The binder covered a largely acidic loop of the target, with a methionine and a proline set among its charged side chains, together with parts of the neighbouring strands and a second loop. The target was an acetyltransferase from Gammaproteobacteria, and the binder was an antibody Fv.

Target sequence: MFLKLKKNGHLVEVLSLNDLVNPIHKTVVGRLHWGEEMQDPEKFQKTDLVFPSGETLPICWTDVHYRDKELPASKP

Starting design: VH: EVQLVQSGAEVKKPGESLKISCKGSGYDLIKDLIGWVRQMPGKGLEWMGIISLYDSNKRYSPSFQGQVTISADKSISTAYLQWSSLKASDTAMYYCARLVRLGGSGKVIDYWGQGTLVTVSS VL: QSVLTQPPSVSGAPGQRVTISCTGSSSNIIGGTDVHWYQQLPGTAPKLLIYGNSNRPSGVPDRFSGSKSGTSASLAITGLQSEDEADYYCQSFDKSLRAYVFGGGTKLTVL

Predicted structure:
């Protein structure tokens, strides 16, 4: 699966798909596809990533409280 | 501290298989690019290939493509170099090496294993 | 024959300066890839000496220096000492081979 960096549009190969889809994790392990050498795996902040289309990541991947609206009303 | 510890010396006959290992420790697992370098007796250093310990993605030097197998076991931070059928010309010292980017440069070897001597003779 | 060309040997007296050249091609050094240098003392594994053309890692004496021009790189050693007697390798990335490449190595003899 590929995402891209918001700041420069460089492609990021996702190496830790479980981290990506779990909203508890703020980061995902990926490999930057840029230049001719093999790049090291590194951590990327989910907030720095978008889909190749430019769409933002789903809230269910980024916010641990994504289902709070399905629960009884809670304090602000 | 970073350490790359290789398996011990091997004495083999032509046609035998062999798998040698390189275990990394003392560094961030995310910087897990390991290369293999051959040095034939009295000769220079030759690049064989590179592997990521994280996902086993690998790239061979063209002259070694199809001649050896590079593999990894992420769970024990270990890279391997393997032959299915050794030849006398495989007699050499084999080093593993960690590749990193330092100071915005191209990738460089910052740590070398101690070497594994492989002797193939009839 | 190595992709990067180094002289097979160089020599100098104690206290003198020597240089070791490393010549590449358009797919590597001439094409802008960085050059690294390694020292291999007799009977030992290589160690990093210079990275990114001219940077010294911690623990490498300042009498070792590196430089790069558009066609080649150079390792300079000043104030030669007997412990400098070793083999020296340059290394870069080759864009055509998509692989790292070494020079053939240079044997330094201290007279």
């Amino acid at each position: 699966m590929f995402l891209k960096l918001k700041k420069n549009g460089h492609l990021v190969e996702v190496l830790s798909l479980n981290d990506l889809v779990n909203p508890i994790h703020k980061t995902v392990v990926g490999r930057l596809h840029w230049g001719e050498e093999m790049q090291d795996p590194e951590k990327f902040q989910k907030t720095d990533l978008v889909f190749p289309s430019g769409e933002t990541l789903p809230i269910c991947w980024t916010d641990v409280h994504y289902r709070d609206k399905e629960l009884p009303a809670s304090k602000p | 501290e970073v350490q790359l510890v290789q398996s011990g010396a091997e004495v083999k006959k032509p046609g035998e298989s062999l798998k040698i290992s390189c275990k990394g420790s003392g560094y961030d697992l995310i910087k897990d690019l390991i290369g293999w370098v051959r040095q034939m007796p009295g000769k220079g250093l030759e690049w064989m290939g590179i592997i990521s310990l994280y996902d086993s993605n690998k790239r061979y030097s063209p002259s070694f493509q199809g001649q050896v197998t590079i593999s990894a076991d992420k769970s024990i931070s270990t890279a391997y170099l393997q032959w299915s059928s050794l030849k006398a010309s495989d007699t050499a010292m084999y080093y593993c090496a960690r590749l990193v980017r330092l100071g915005g440069s191209g990738k460089v070897i910052d740590y070398w294993g101690q070497g594994t001597l492989v002797t193939v003779s009839s | 024959q190595s992709v990067l060309t180094q002289p097979p040997s160089v020599s100098g007296a104690p206290g003198q300066r020597v240089t070791i050249s490393c010549t590449g091609s358009s797919s590597n050094i001439i094409g802008g890839t960085d050059v690294h240098w390694y020292q291999q003392l007799p009977g030992t594994a290589p160690k990093l000496l210079i990275y990114g053309n001219s940077n010294r890692p911690s623990g490498v004496p300042d009498r070792f220096s590196g430089s790069k021009s558009g066609t080649s790189a150079s390792l300079a050693i000043t104030g030669l000492q007997s412990e400098d007697e070793a083999d020296y390798y340059c290394q870069s990335f080759d864009k055509s081979l998509r692989a790292y490449v070494f020079g053939g190595g240079t044997k330094l003899t201290v007279l």

The acidic loop ran from E36 to P41, with L15, S16, V29, R31, E42 and K43 completing the site. Binder residues are marked HC (heavy chain) or LC (light chain) and numbered sequentially along each chain; unmarked residues belong to the target. All structures and binding outcomes came from prediction, and none was measured.

## Variant 1

The first variant combined R to Y at HC position 101, K to R at LC position 95 and Y to D at LC position 100. HC R101 had hydrogen-bonded to Q39, LC K95 had rested against E36, and LC Y100 had hydrogen-bonded to E37. On a quick pass, the replacements seemed to hurt predicted binding. No reliable pose emerged to show which was responsible.

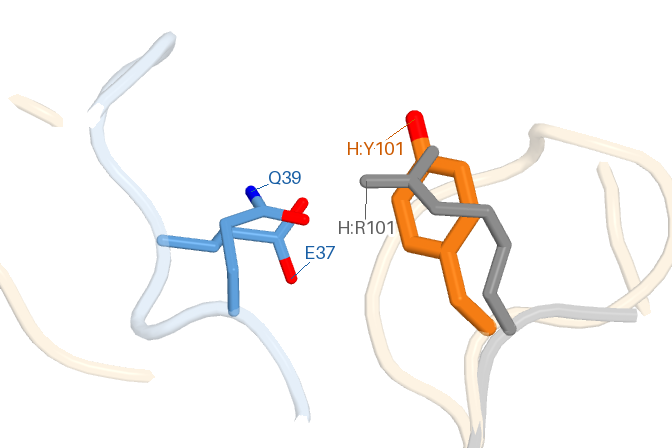
R to Y at HC position 101, overlaid on the earlier pose, with the old side chain gray, the new one orange, and target residues E37 and Q39 blue. Throughout, dashed lines are the polar contacts of just the one model drawn; the text goes by what most predictions agree on, which may be fewer bonds.

## Variant 2

Y to I at HC position 54 removed a ring that lay against L15, V29 and P41. The variant was predicted to bind less strongly than the starting design. It could not be placed with confidence, and isoleucine may have been too small to span this nonpolar patch.

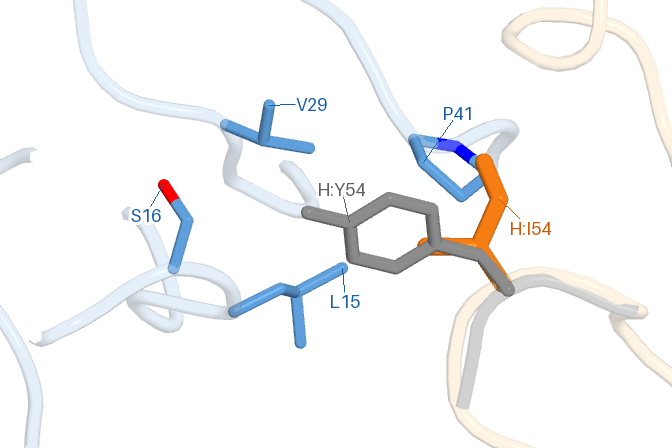
Y to I at HC position 54, overlaid on the earlier pose, with L15, S16, V29 and P41.

## Variant 3

The HC received L to I at position 33, S to M at position 52 and G to S at position 106. The leucine had touched M38 and D40, the serine had hydrogen-bonded to R31, and the glycine had grazed E37. Against the starting design, computed binding was judged worse. The pose was uncertain, and the three effects could not be separated.

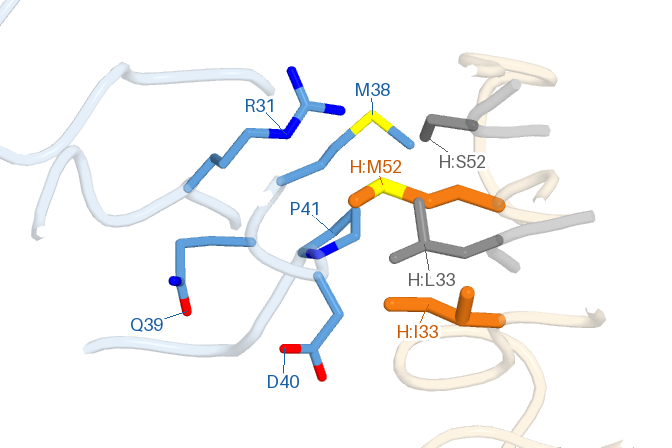
S to M at HC position 52 and L to I at HC position 33, with R31 and M38 through P41.

## Variant 4

Y to P at HC position 54 replaced the tyrosine covering L15, V29 and P41. This appeared to weaken predicted binding. The model settled on no dependable arrangement. Proline offers little reach and restricts the backbone, and either property could have mattered.

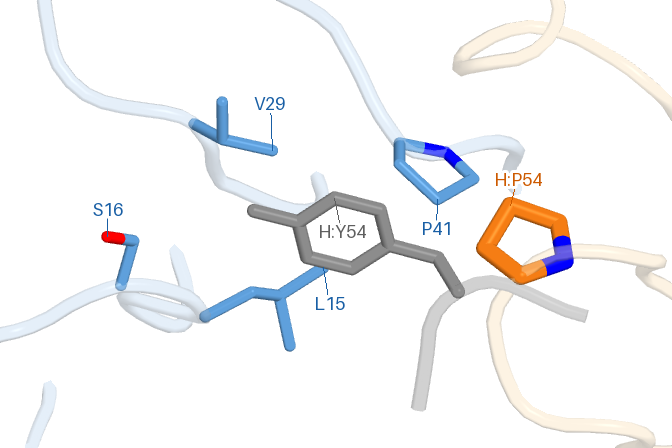
Y to P at HC position 54, with L15, S16, V29 and P41.

## Variant 5

This variant carried three HC replacements: L to I at position 29, L to Y at position 33 and K to T at position 58. HC L29 had made no stable contact, HC L33 had met M38 and D40, and HC K58 had brushed M38. Modelled binding was weaker, so the starting design remained the best so far. Without a trustworthy pose, the cause stayed open.

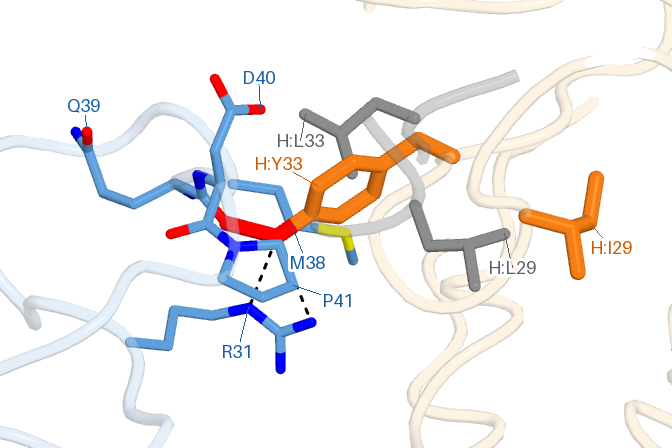
L to Y at HC position 33 and L to I at HC position 29, with R31 and M38 through P41.

## Variant 6

S to W at HC position 52 exchanged a small residue, hydrogen-bonded to R31, for a large aromatic one. Predicted binding was judged better, and the replacement was carried forward. The tryptophan lay against M38, D40 and P41 and hydrogen-bonded to D40. Its broad face and ring NH probably suited this mixture of nonpolar and acidic groups. HC D55 also ceased to sit near the like-charged E13, although HC L33 lost M38 and HC R59 lost a hydrogen bond to the E36 backbone.

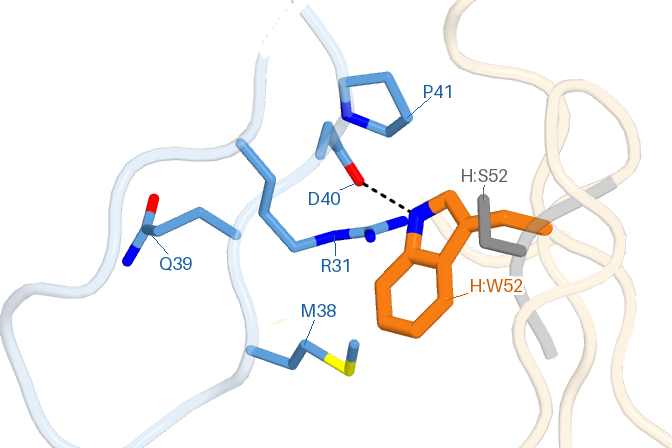
S to W at HC position 52, with R31 and M38 through P41.

## Variant 7

I to W at HC position 30 and R to L at HC position 59 accompanied K to E at LC position 95. HC I30 had touched V29, P41 and K43, HC R59 had touched M38, and LC K95 had formed a salt bridge with E36. The set seemed to hurt computed binding. The tryptophan added E42 and the leucine kept M38, but the glutamate put a negative charge beside E36. Repulsion was a plausible cause, though it was not isolated.

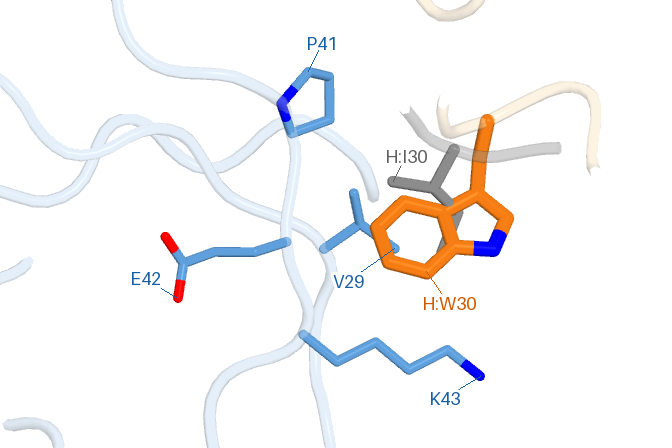
I to W at HC position 30, with V29, P41, E42 and K43.

## Variant 8

Y to N at HC position 54 replaced a ring that now rested on V29 and P41. The variant was predicted to bind far less strongly than the best design so far. No convincing pose was found; a short polar amide was presumably a poor cover for two nonpolar residues.

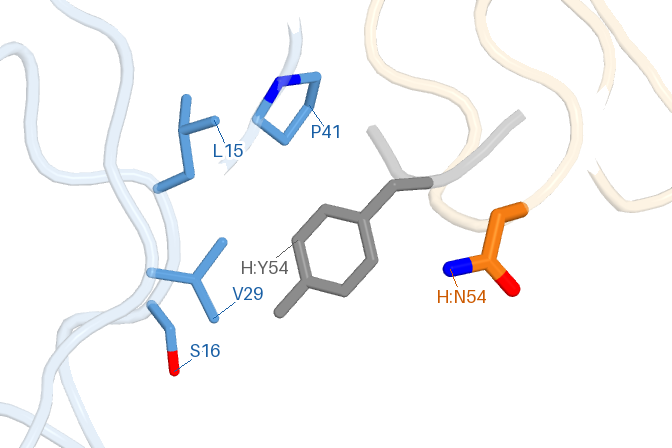
Y to N at HC position 54, with L15, S16, V29 and P41.

## Variant 9

N to W at HC position 57 enlarged a residue lying against R31 and M38. Its modelled binding was judged far worse. The binder could not be positioned reliably, perhaps because a second rigid, bulky ring did not fit near HC W52.

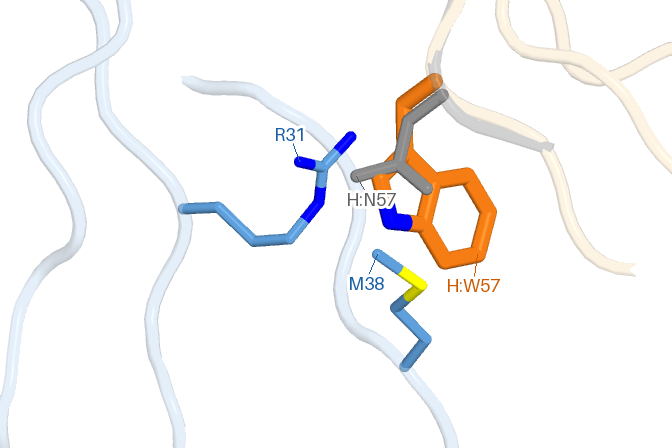
N to W at HC position 57, overlaid on the earlier pose, with R31 and M38.

## Variant 10

Y to R at HC position 54 introduced a charge where tyrosine had contacted V29 and P41. This seemed to hurt predicted binding severely. The new contacts could not be established, but the result suggested that a long, flexible side chain was no substitute for the ring.

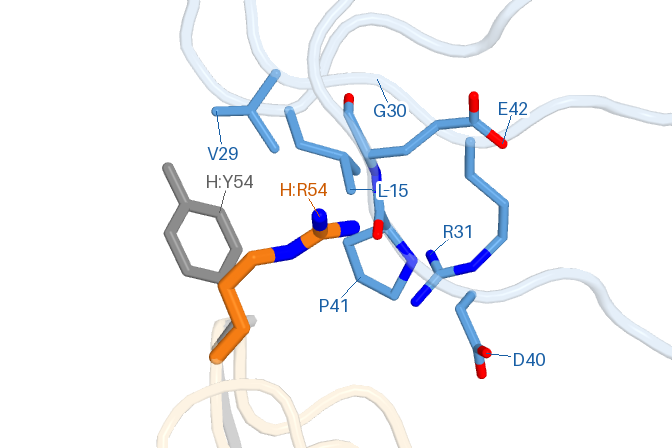
Y to R at HC position 54, overlaid on the earlier pose, with surrounding residues including L15, V29, R31 and P41.

## Variant 11

K to N at HC position 107 replaced a lysine that formed a salt bridge with D40. The variant was expected to bind less strongly than the best design so far. The asparagine made a backbone hydrogen bond to E37, while HC R101 gained a salt bridge with E37 and a hydrogen bond to the M38 backbone. These apparently did not repay the lost charge pair.

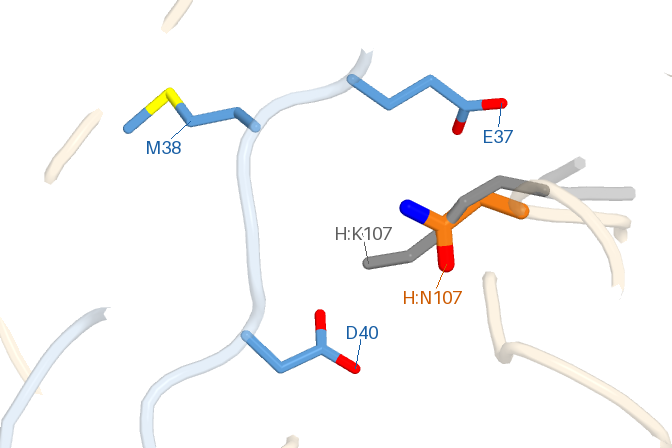
K to N at HC position 107, with E37, M38 and D40.

## Variant 12

G to Q at HC position 106 added a side chain where glycine had only skimmed E37. Computed binding was judged better, and the glutamine joined HC W52 in the best design so far. It lay against E37, while HC R101 formed a salt bridge with E37 and LC F93 reached E36. Fuller packing around the two glutamates was the likelier explanation, since the same salt bridge had also appeared in variants 7 and 11.

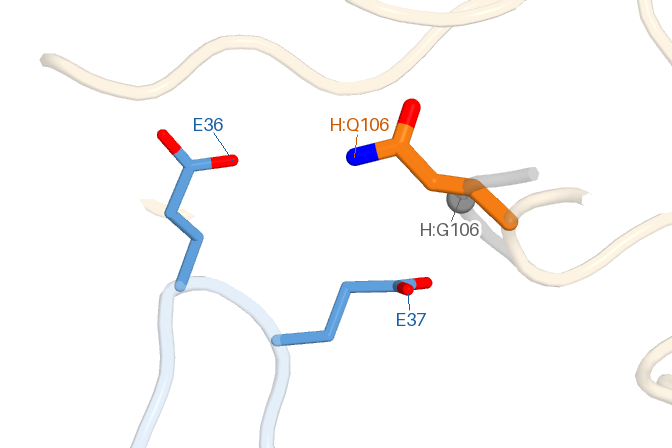
G to Q at HC position 106, with E36 and E37.

## Variant 13

L to I at HC position 33, now made alone, altered a residue in marginal contact with D40. The replacement appeared to weaken predicted binding greatly. The isoleucine packed against D40 and HC K107 gained interactions with E37, M38 and D40, while LC F93 lost E36. These contacts did not explain so large a decline.

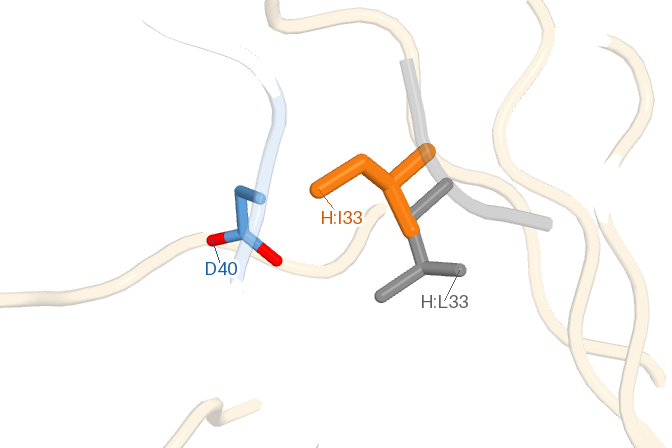
L to I at HC position 33, with D40.

## Variant 14

The HC received L to I at position 29, I to L at position 30 and N to K at position 57. HC L29 had lacked a lasting contact, HC I30 had touched V29, P41 and K43, and HC N57 had touched R31 and M38. The variant was predicted to bind more strongly than the best design so far, and all three replacements were kept. HC L30 exchanged K43 for E42, HC K57 retained the asparagine's partners, and HC I29 still made no stable contact. Lysine may have suited the generally acidic site, but no single replacement could be credited.

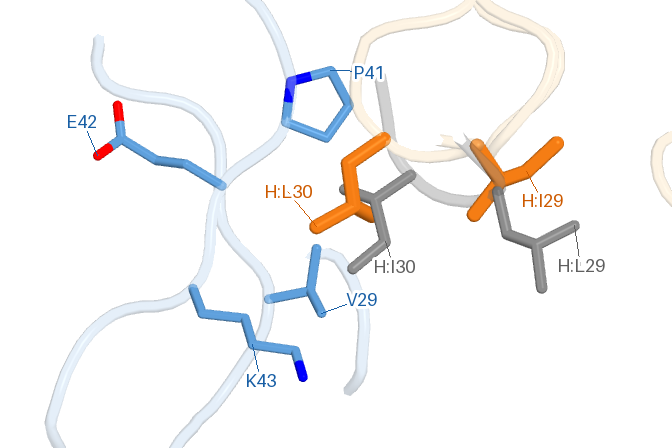
I to L at HC position 30 and L to I at HC position 29, with V29, P41, E42 and K43.

## Variant 15

Three replacements fell in one HC loop: W to H at position 52, Y to W at position 54 and D to E at position 55. HC W52 had covered M38, D40 and P41, HC Y54 had covered L15, V29 and P41, and HC D55 had paired with R31. Modelled binding was judged far worse. The binder shifted, leaving HC H52 touching only D40, HC W54 without a steady partner, and HC L30 detached from V29, P41 and E42. HC E55 kept the salt bridge, so lost packing seemed the more probable cause.

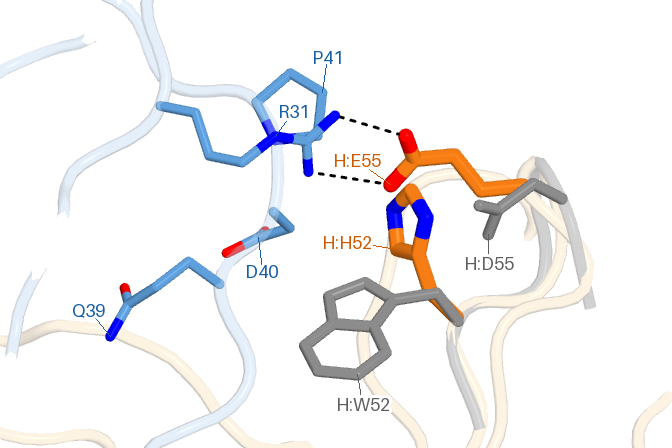
W to H at HC position 52 and D to E at HC position 55, with the old binder overlaid on the new pose beside R31, Q39, D40 and P41.

## Variant 16

W to Y at HC position 52 and K to L at HC position 107 came with F to N at LC position 93. HC W52 had engaged M38, D40 and P41, HC K107 had held E37 and D40, and LC F93 had lain against E36 and E37. Together they seemed to hurt computed binding badly. The tyrosine preserved the tryptophan's contacts, including the hydrogen bond, but HC L107 and LC N93 made no stable ones. HC Q106 also lost E37 and LC K95 lost E36, which pointed to a loosened hold on the glutamates.

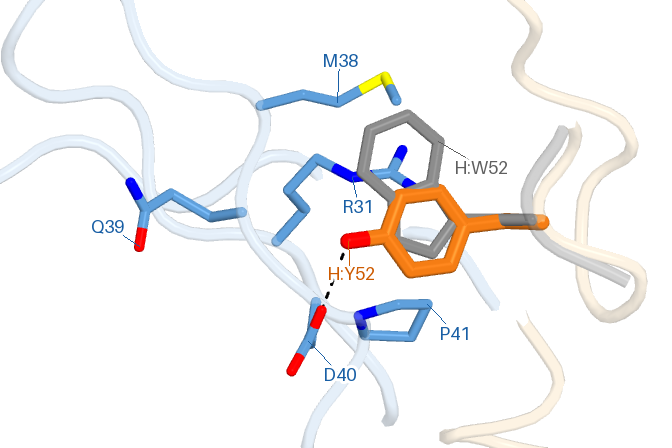
W to Y at HC position 52, with R31 and M38 through P41.

## Variant 17

L to D at HC position 33 replaced the leucine that lightly touched D40. The variant was predicted to bind less strongly than the best design so far. The aspartate sat near the like-charged D40, and packing was lost between HC K57 and M38 and between HC K107 and E37. Repulsion may have contributed, but the larger decline with uncharged isoleucine suggested that leucine's shape mattered too.

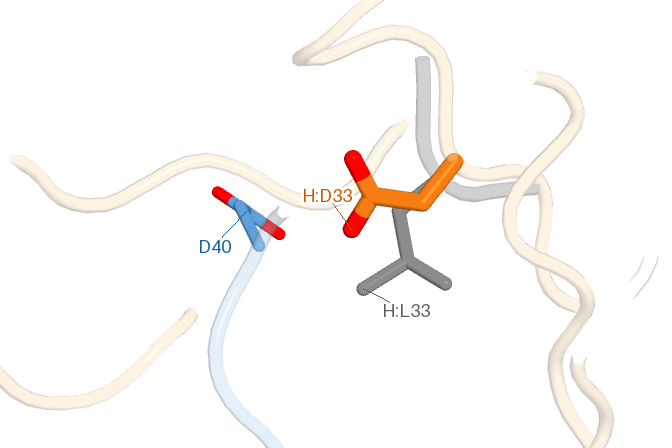
L to D at HC position 33, with D40.

## Variant 18

K to H at LC position 95 replaced a lysine that both packed against E36 and formed a salt bridge with it. Predicted binding was judged worse. The histidine still touched E36 but made no salt bridge, and LC F93 lost its contact with that residue. Being shorter and mostly uncharged, histidine was probably a poorer partner for the glutamate.

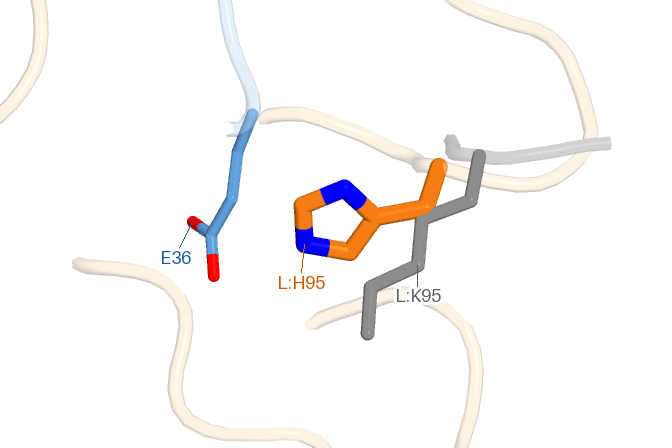
K to H at LC position 95, with E36.

## The final design

Variant 14 was the best overall, with far better predicted binding than the starting design and a moderately confident modelled interface. Its replacements all lay in the HC: L to I at position 29, I to L at position 30, S to W at position 52, N to K at position 57 and G to Q at position 106.

Final sequence: VH: EVQLVQSGAEVKKPGESLKISCKGSGYDILKDLIGWVRQMPGKGLEWMGIIWLYDSKKRYSPSFQGQVTISADKSISTAYLQWSSLKASDTAMYYCARLVRLGGSQKVIDYWGQGTLVTVSS VL: QSVLTQPPSVSGAPGQRVTISCTGSSSNIIGGTDVHWYQQLPGTAPKLLIYGNSNRPSGVPDRFSGSKSGTSASLAITGLQSEDEADYYCQSFDKSLRAYVFGGGTKLTVL

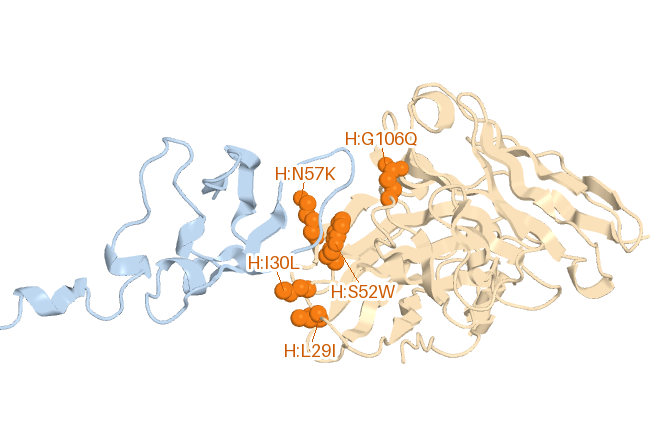
The whole final complex, with the target pale blue, the binder pale orange, and side chains that differ from the start as orange spheres.

## What the predictions favored

The predictions favored aromatic cover for the target's nonpolar residues. Tryptophan at HC position 52 spanned M38 and P41 while hydrogen-bonding to D40, and tyrosine at HC position 54 covered L15, V29 and P41, with an aliphatic residue at HC position 30 alongside.

Around this core, they favored complementary charges: HC K107 for D40, HC R101 for E37, LC K95 for E36 and HC D55 for R31, although only the two lysines were tested singly. Glutamine was preferred to glycine at HC position 106, where it joined LC F93 and LC Y100 around E37. Lysine was accommodated at HC position 57, but was tried only in combination.

The predictions argued against replacing HC Y54 or HC L33, even with isoleucine, and against tryptophan at HC position 57. They also disfavored removing the positive charges that faced the acidic loop or placing acidic side chains beside it.